# Changes to a nanobody directed at a DUF7742 domain-containing protein

The target was a DUF7742 domain-containing protein from Rhodobacterales.

Target sequence: MRPVQLADLEIAARVVAAQPAPARRAMVKLLCDQADMADIYRLGCGLAHPKFGTGTLMSAAMKHPQPVKPATSEPAFLTSLALLCAHLGGITPVDM

Starting nanobody, numbered sequentially and not by an antibody scheme: EVQLVESGGGLVQAGGSLGLSCSASGLTSSSDPMGWYRQAPGKQREFVARIYSSGSTFYADTVKGRFTISRDNAKNTVYLQMNSLKPEDTAVYYCSSGSGYRGEYWGQGTLVTVSS

All structures and effects described here came from computation, and none was measured in an experiment.

(1) The first mutant combined S31W, S54D and R102H, and its engagement with the target likely faded relative to the starting design. Arg102, in the binder's CDR3 loop, had hydrogen-bonded to the backbone of target Leu88 and lain against Leu88, Gly89 and Gly90. Ser31 in CDR1 and Ser54 in CDR2 had only grazed the target. The mutant could not be placed reliably, so the loss could not be traced to any one change.

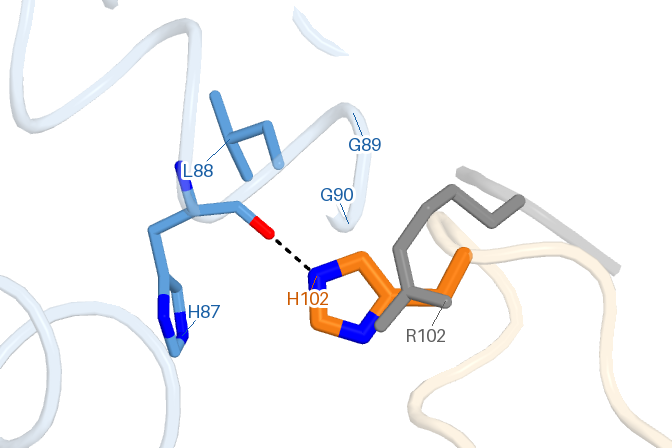
R102H beside target His87, Leu88, Gly89 and Gly90, with the old side chain in gray, the new one in orange and target residues in blue. Here and below, any dashes link polar atoms that lie close in one sampled model; some don't hold up in repeat predictions, and the text doesn't count them.

(2) Introduced into the starting binder, S31D, F58L and G100S were a predicted improvement for binding. Asp31 settled against target Lys29, whose positive charge suits an acidic neighbour, and Ser100 in CDR3 hydrogen-bonded to the backbone of target Met1. In CDR2, the smaller Leu58 kept hydrophobic contact with target Met37 and Ile40 but gave up Tyr41. Elsewhere, binder Ser53 gained a hydrogen bond to target Lys29 and binder Tyr101 met target His87, while binder Arg102 lost its packing against target Leu88 and Gly90. No change could be credited alone, and all three were carried forward.

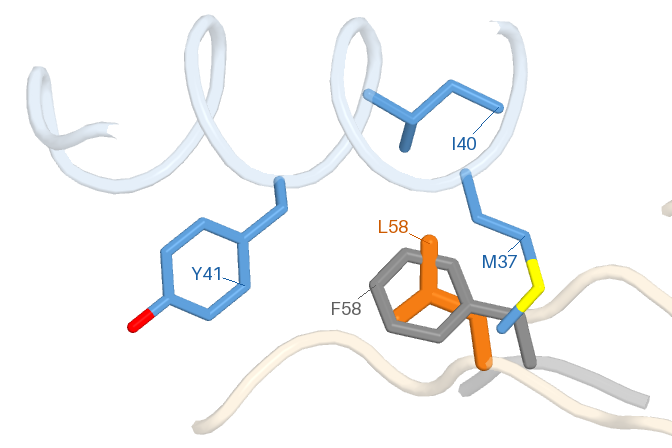
F58L with target Met37, Ile40 and Tyr41.

(3) By the model's reckoning, the Y52H mutant was a far weaker binder than the best design so far. Tyr52 in CDR2 had rested on Asp33, Asp36 and Met37 of a target helix, hydrogen-bonding to Asp36 and to the backbone of Met37. No dependable binding position emerged with histidine, whose shorter side chain probably could not reach the same partners.

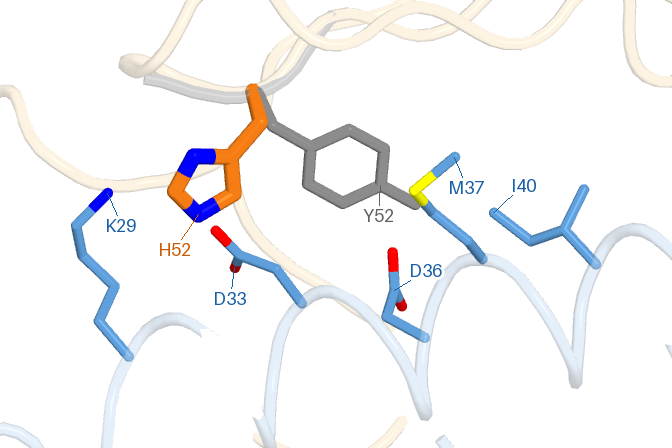
Y52H laid onto the earlier design's pose, near target Asp33, Asp36, Met37 and Ile40.

(4) With R50N and T57A, both in CDR2, engagement with the target likely faded sharply. Arg50 had formed a salt bridge with target Asp36 and leaned on Ile40, whereas the short, neutral Asn50 only brushed them. Position 57 remained marginal. Binder Tyr52 and Ser53 also lost their respective hydrogen bonds to target Met37 and Lys29, although binder Asp31 gained a salt bridge with that lysine. Removal of the arginine was the more plausible cause, but it was not tested alone.

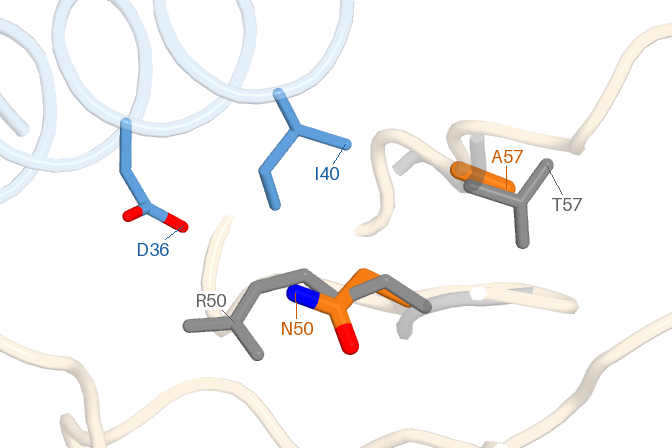
R50N and T57A with target Asp36 and Ile40.

(5) Introduced together into CDR3, S100G and Y101Q were a predicted setback for binding. Gly100 gave up the hydrogen bond to the backbone of target Met1. Tyr101 had nestled among target Met1, Cys32, His87 and Leu88, with a hydrogen bond to His87. Gln101 instead touched target Met1, Val4 and Leu88 and bonded to the backbone of Arg2. These contacts, and new ones from binder Arg102 to target Gly89 and Gly90, apparently did not replace what the serine and the aromatic ring had supplied.

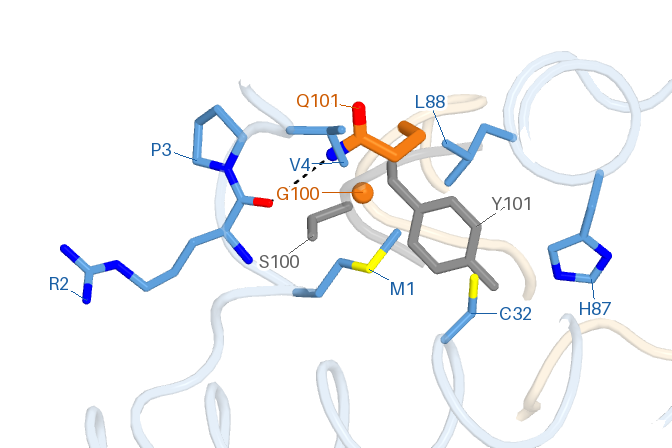
S100G and Y101Q with target Met1, Arg2, Val4, Cys32, His87 and Leu88.

(6) The model judged the Y52F mutant a much weaker binder than the best design so far. Phenylalanine, which lacks only the tyrosine hydroxyl, still lay against target Asp33 and Met37. However, both hydrogen bonds and the packing against target Asp36 disappeared, as did the bond from binder Ser53 to target Lys29. This single change suggested that the polar tip mattered greatly and that a ring alone was insufficient.

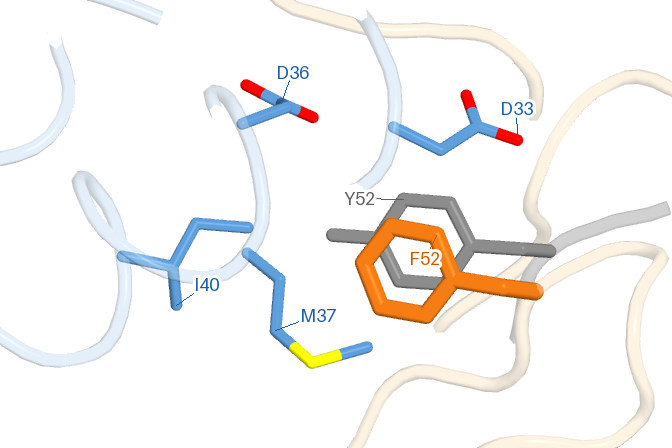
Y52F with target Asp33, Asp36, Met37 and Ile40.

(7) The Y52A mutant's engagement with the target likely faded. Ala52 touched only target Asp33 and made neither of the tyrosine's hydrogen bonds. Meanwhile, binder Asp31 gained a salt bridge with target Lys29, and binder Tyr101 came against target Asp36. A small side chain may have let its neighbours compensate, although the contacts did not fully explain why alanine cost less than histidine or phenylalanine.

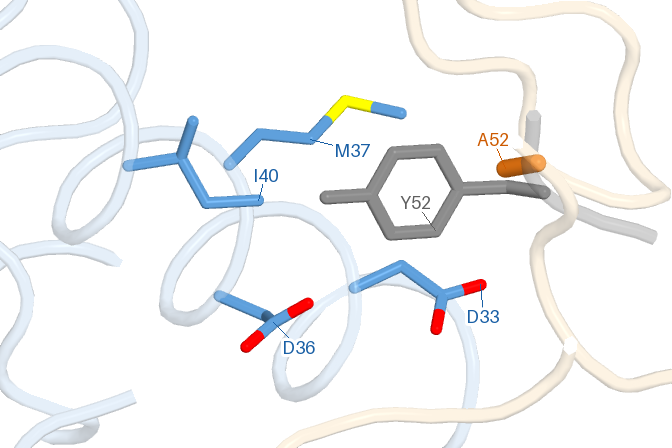
Y52A with target Asp33, Asp36, Met37 and Ile40.

(8) Introduced into CDR1, S29Y was a computed improvement for binding. Ser29 had made no lasting contact, whereas Tyr29 rested on Gly90 in a target loop and hydrogen-bonded to its backbone. Glycine leaves the main chain accessible, which probably suited a long, flat side chain with a polar end. Binder Arg102 lost a hydrogen bond to the backbone of target His87, apparently a smaller cost. S29Y was carried forward.

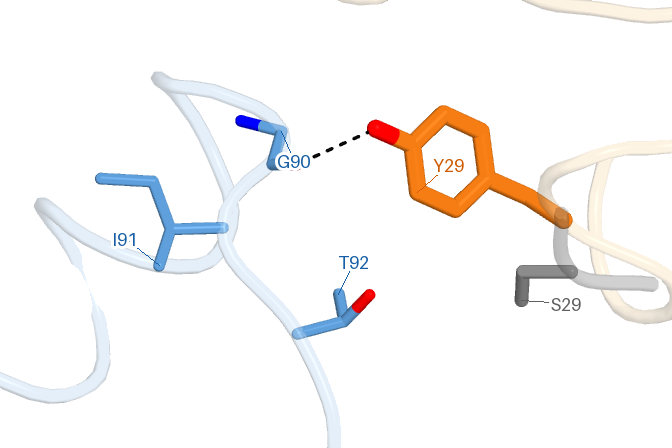
S29Y with target Gly90, Ile91 and Thr92.

(9) By the model's reckoning, the mutant carrying R50T and Y52W bound far more weakly than the best design so far. Thr50 made no salt bridge and scarcely reached target Ile40. Trp52 covered target Asp33, Met37 and Ile40 but reproduced neither tyrosine hydrogen bond. Target Asp36 thus lost both of these polar partners, and a larger ring seemed unable to make up for them.

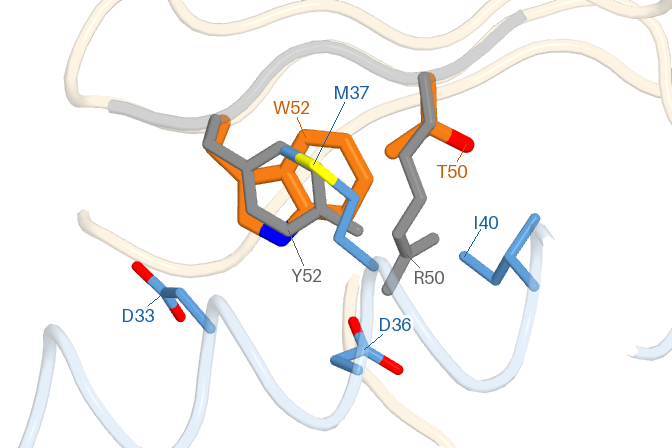
R50T and Y52W with target Asp33, Asp36, Met37 and Ile40.

(10) With R50L, T57H and Y101F, engagement likely fell steeply. The changes removed the charge that had paired with target Asp36 and the tyrosine that had hydrogen-bonded to target His87, while enlarging a residue that had only skimmed target Met37. The model found no trustworthy arrangement for the complex. The result was consistent with a need for Arg50, but the three effects could not be separated.

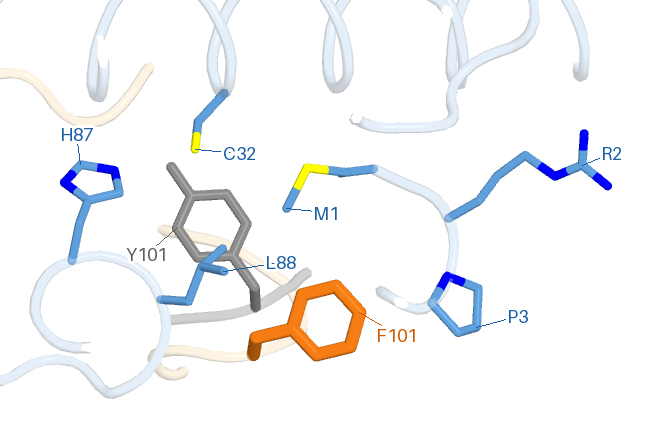
Y101F laid onto the earlier design's pose, near target Met1, Cys32, His87 and Leu88.

(11) Together, S56N, L58Y and S99E were a modelled setback for binding. Asn56 in CDR2 lost the serine's faint contact with target Met37. Leu58 had touched target Met37, Ile40 and, in the best design so far, Tyr41, whereas Tyr58 met Met37 and the target's own Phe52. In CDR3, Glu99 pressed against target Asp36, bringing its negative charge close to both Asp33 and Asp36. Charge repulsion and the lost hydrophobic contacts were both plausible causes.

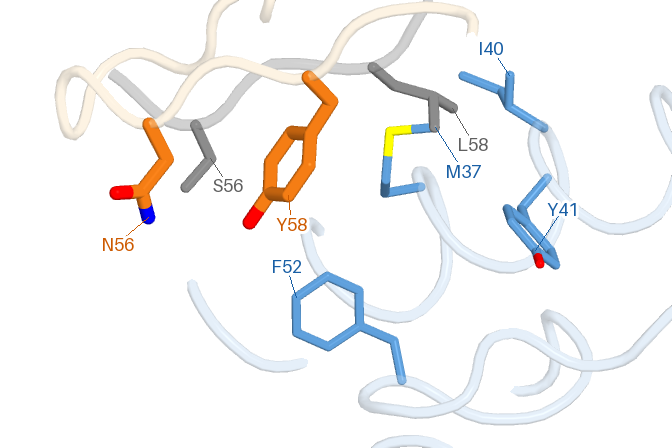
S56N and L58Y with target Met37, Ile40, Tyr41 and Phe52.

(12) The model rated the mutant carrying Y29S and R102H about as good a binder as the best design so far. Returning to Ser29 removed that position's contacts with target Gly90. Where Arg102 had simply leaned on target His87, however, His102 hydrogen-bonded to its backbone and reached Gly90. One hold on this part of the target may therefore have replaced another. Neither change was kept.

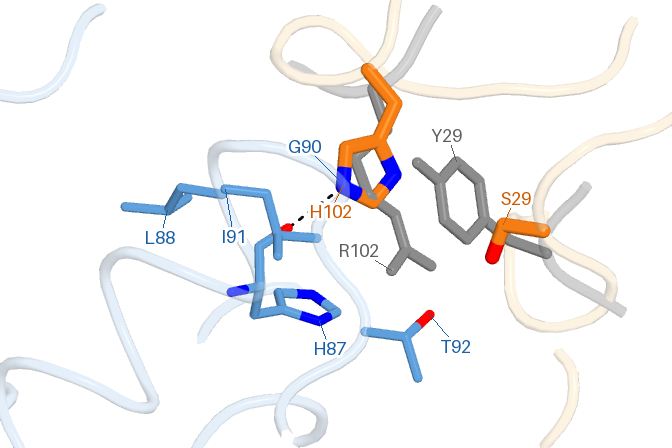
Y29S and R102H with target His87, Leu88, Gly90, Ile91 and Thr92.

(13) With D31Y, Y52F and Y101F, engagement with the target likely weakened greatly. Tyr31 stayed against target Lys29 but lacked the aspartate's charge and backbone hydrogen bond. Phe52 retained the tyrosine's packing without either hydrogen bond. Phe101 touched only target Val4 and Leu88, losing the bond to His87. Binder Tyr29 and Arg102 formed new hydrogen bonds to that histidine, while Tyr29 lost its bond to target Gly90. Given its earlier effect alone, Y52F could have accounted for much of the decline.

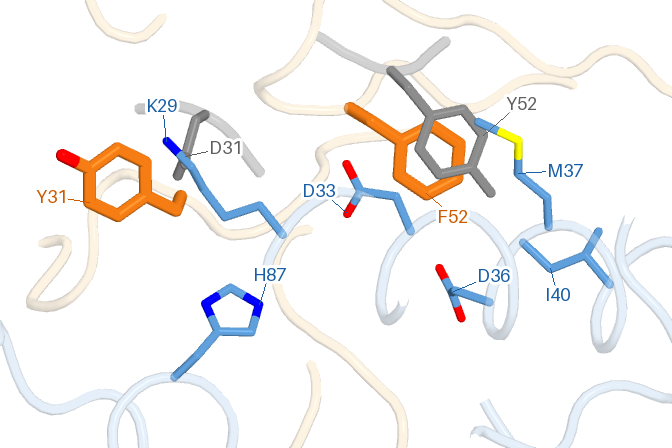
D31Y and Y52F with target Lys29, Asp33, Asp36, Met37, Ile40 and His87.

(14) Introduced as a pair, Y29D and L58M were a large predicted setback for binding. Asp29 abandoned target Gly90 and only grazed Thr92, whereas Met58 preserved the leucine's contacts with target Met37, Ile40 and Tyr41. Binder Asp31 exchanged its backbone hydrogen bond to target Lys29 for a salt bridge, and binder Tyr101 parted from target Cys32. The contacts pointed more towards position 29, without clearly explaining the size of the loss.

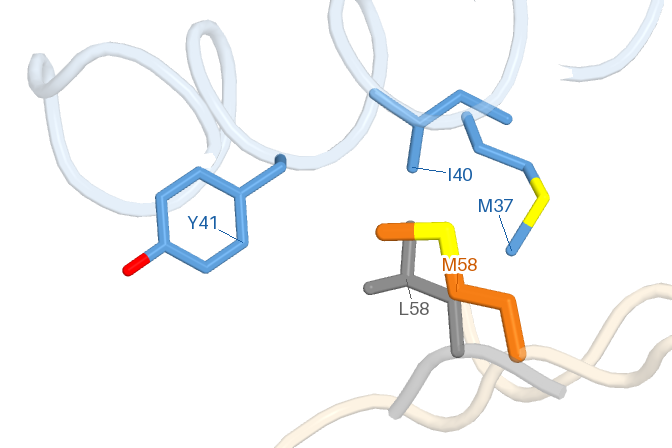
L58M with target Met37, Ile40 and Tyr41.

(15) By the model's reckoning, the mutant with R50Y and R102N was a far weaker binder than the best design so far. It replaced both the arginine paired with target Asp36 and the one lying against target His87, and its position on the target was left uncertain. Tyrosine offers bulk and a hydroxyl but no positive charge, so the missing salt bridge was again a reasonable, though unproven, explanation.

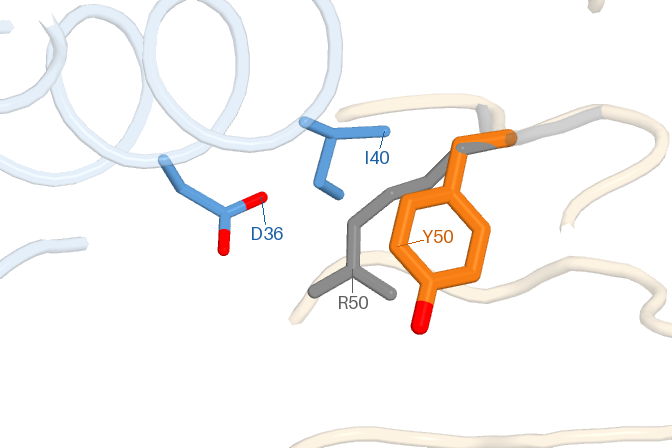
R50Y laid onto the earlier design's pose, near target Asp36 and Ile40.

(16) With S53D and S99T, engagement with the target likely intensified. In CDR2, Asp53 turned the serine's hydrogen bond with target Lys29 into a salt bridge, although it also lay near the like charge of target Asp33. Thr99, like the serine before it, only brushed target Asp36, and binder Tyr29 lost its hydrogen bond to target Gly90. The new charge pair was the likeliest source of the gain, but neither change was tried alone. Both were carried forward.

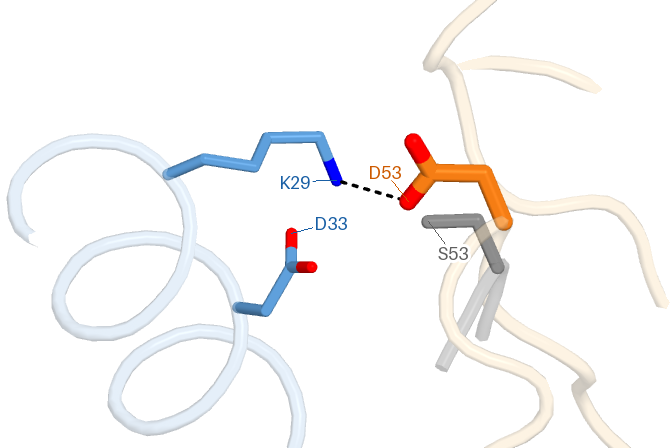
S53D with target Lys29 and Asp33.

(17) Introduced into this binder, Y29D and L58I were a computed setback for binding. Tyr29 had still rested on target Gly90, whereas Asp29 found no stable partner. Ile58 kept target Met37 and Ile40 and added Tyr41, but binder Ser100 lost its hydrogen bond to the backbone of target Met1. Since position 58 remained well packed, removal of the ring at position 29 seemed the more probable cause. Neither change was kept.

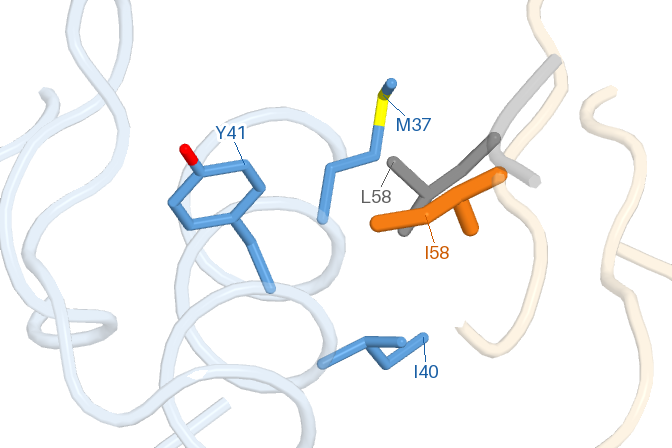
L58I with target Met37, Ile40 and Tyr41.

The best design overall was mutant 16, which carried S29Y, S31D, S53D, F58L, S99T and G100S. It was predicted to bind far better than the starting nanobody, and its interface was modelled with confidence.

Final sequence: EVQLVESGGGLVQAGGSLGLSCSASGLTYSDDPMGWYRQAPGKQREFVARIYDSGSTLYADTVKGRFTISRDNAKNTVYLQMNSLKPEDTAVYYCSSGTSYRGEYWGQGTLVTVSS

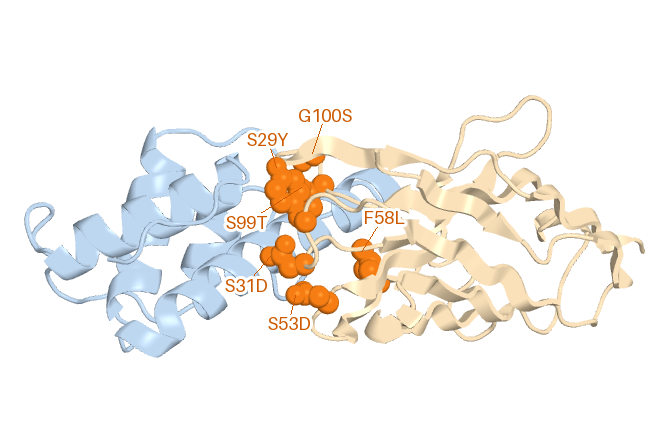
The whole final complex, with the target in pale blue, the binder in pale orange and the side chains that differ from the start as orange spheres.

Above all, the predictions favored a binder that met target Asp36 with both a positive charge, from Arg50, and a tyrosine hydroxyl, from Tyr52. Every replacement of either fared worse, although only Tyr52 was changed alone. Beside this pair, hydrophobic binder residues covered the target helix, with Phe47 of the framework on Ile40 and Leu58 on Met37 and Ile40. Acidic side chains at binder positions 31 and 53 appeared to suit target Lys29, though each arrived with other changes.

Around target Met1 and the stretch from His87 to Gly90, the predictions favored the binder's hydrogen-bonding Ser100 and aromatic Tyr101. They also favored a ring against target Gly90, supplied by binder Tyr29 or perhaps by His102. They argued against removing the charge at binder position 50 or the hydroxyl at 52. More tentatively, they disfavored aspartate at 29 and glutamate at 99, where a small neutral side chain avoided bringing negative charge up to target Asp33 and Asp36.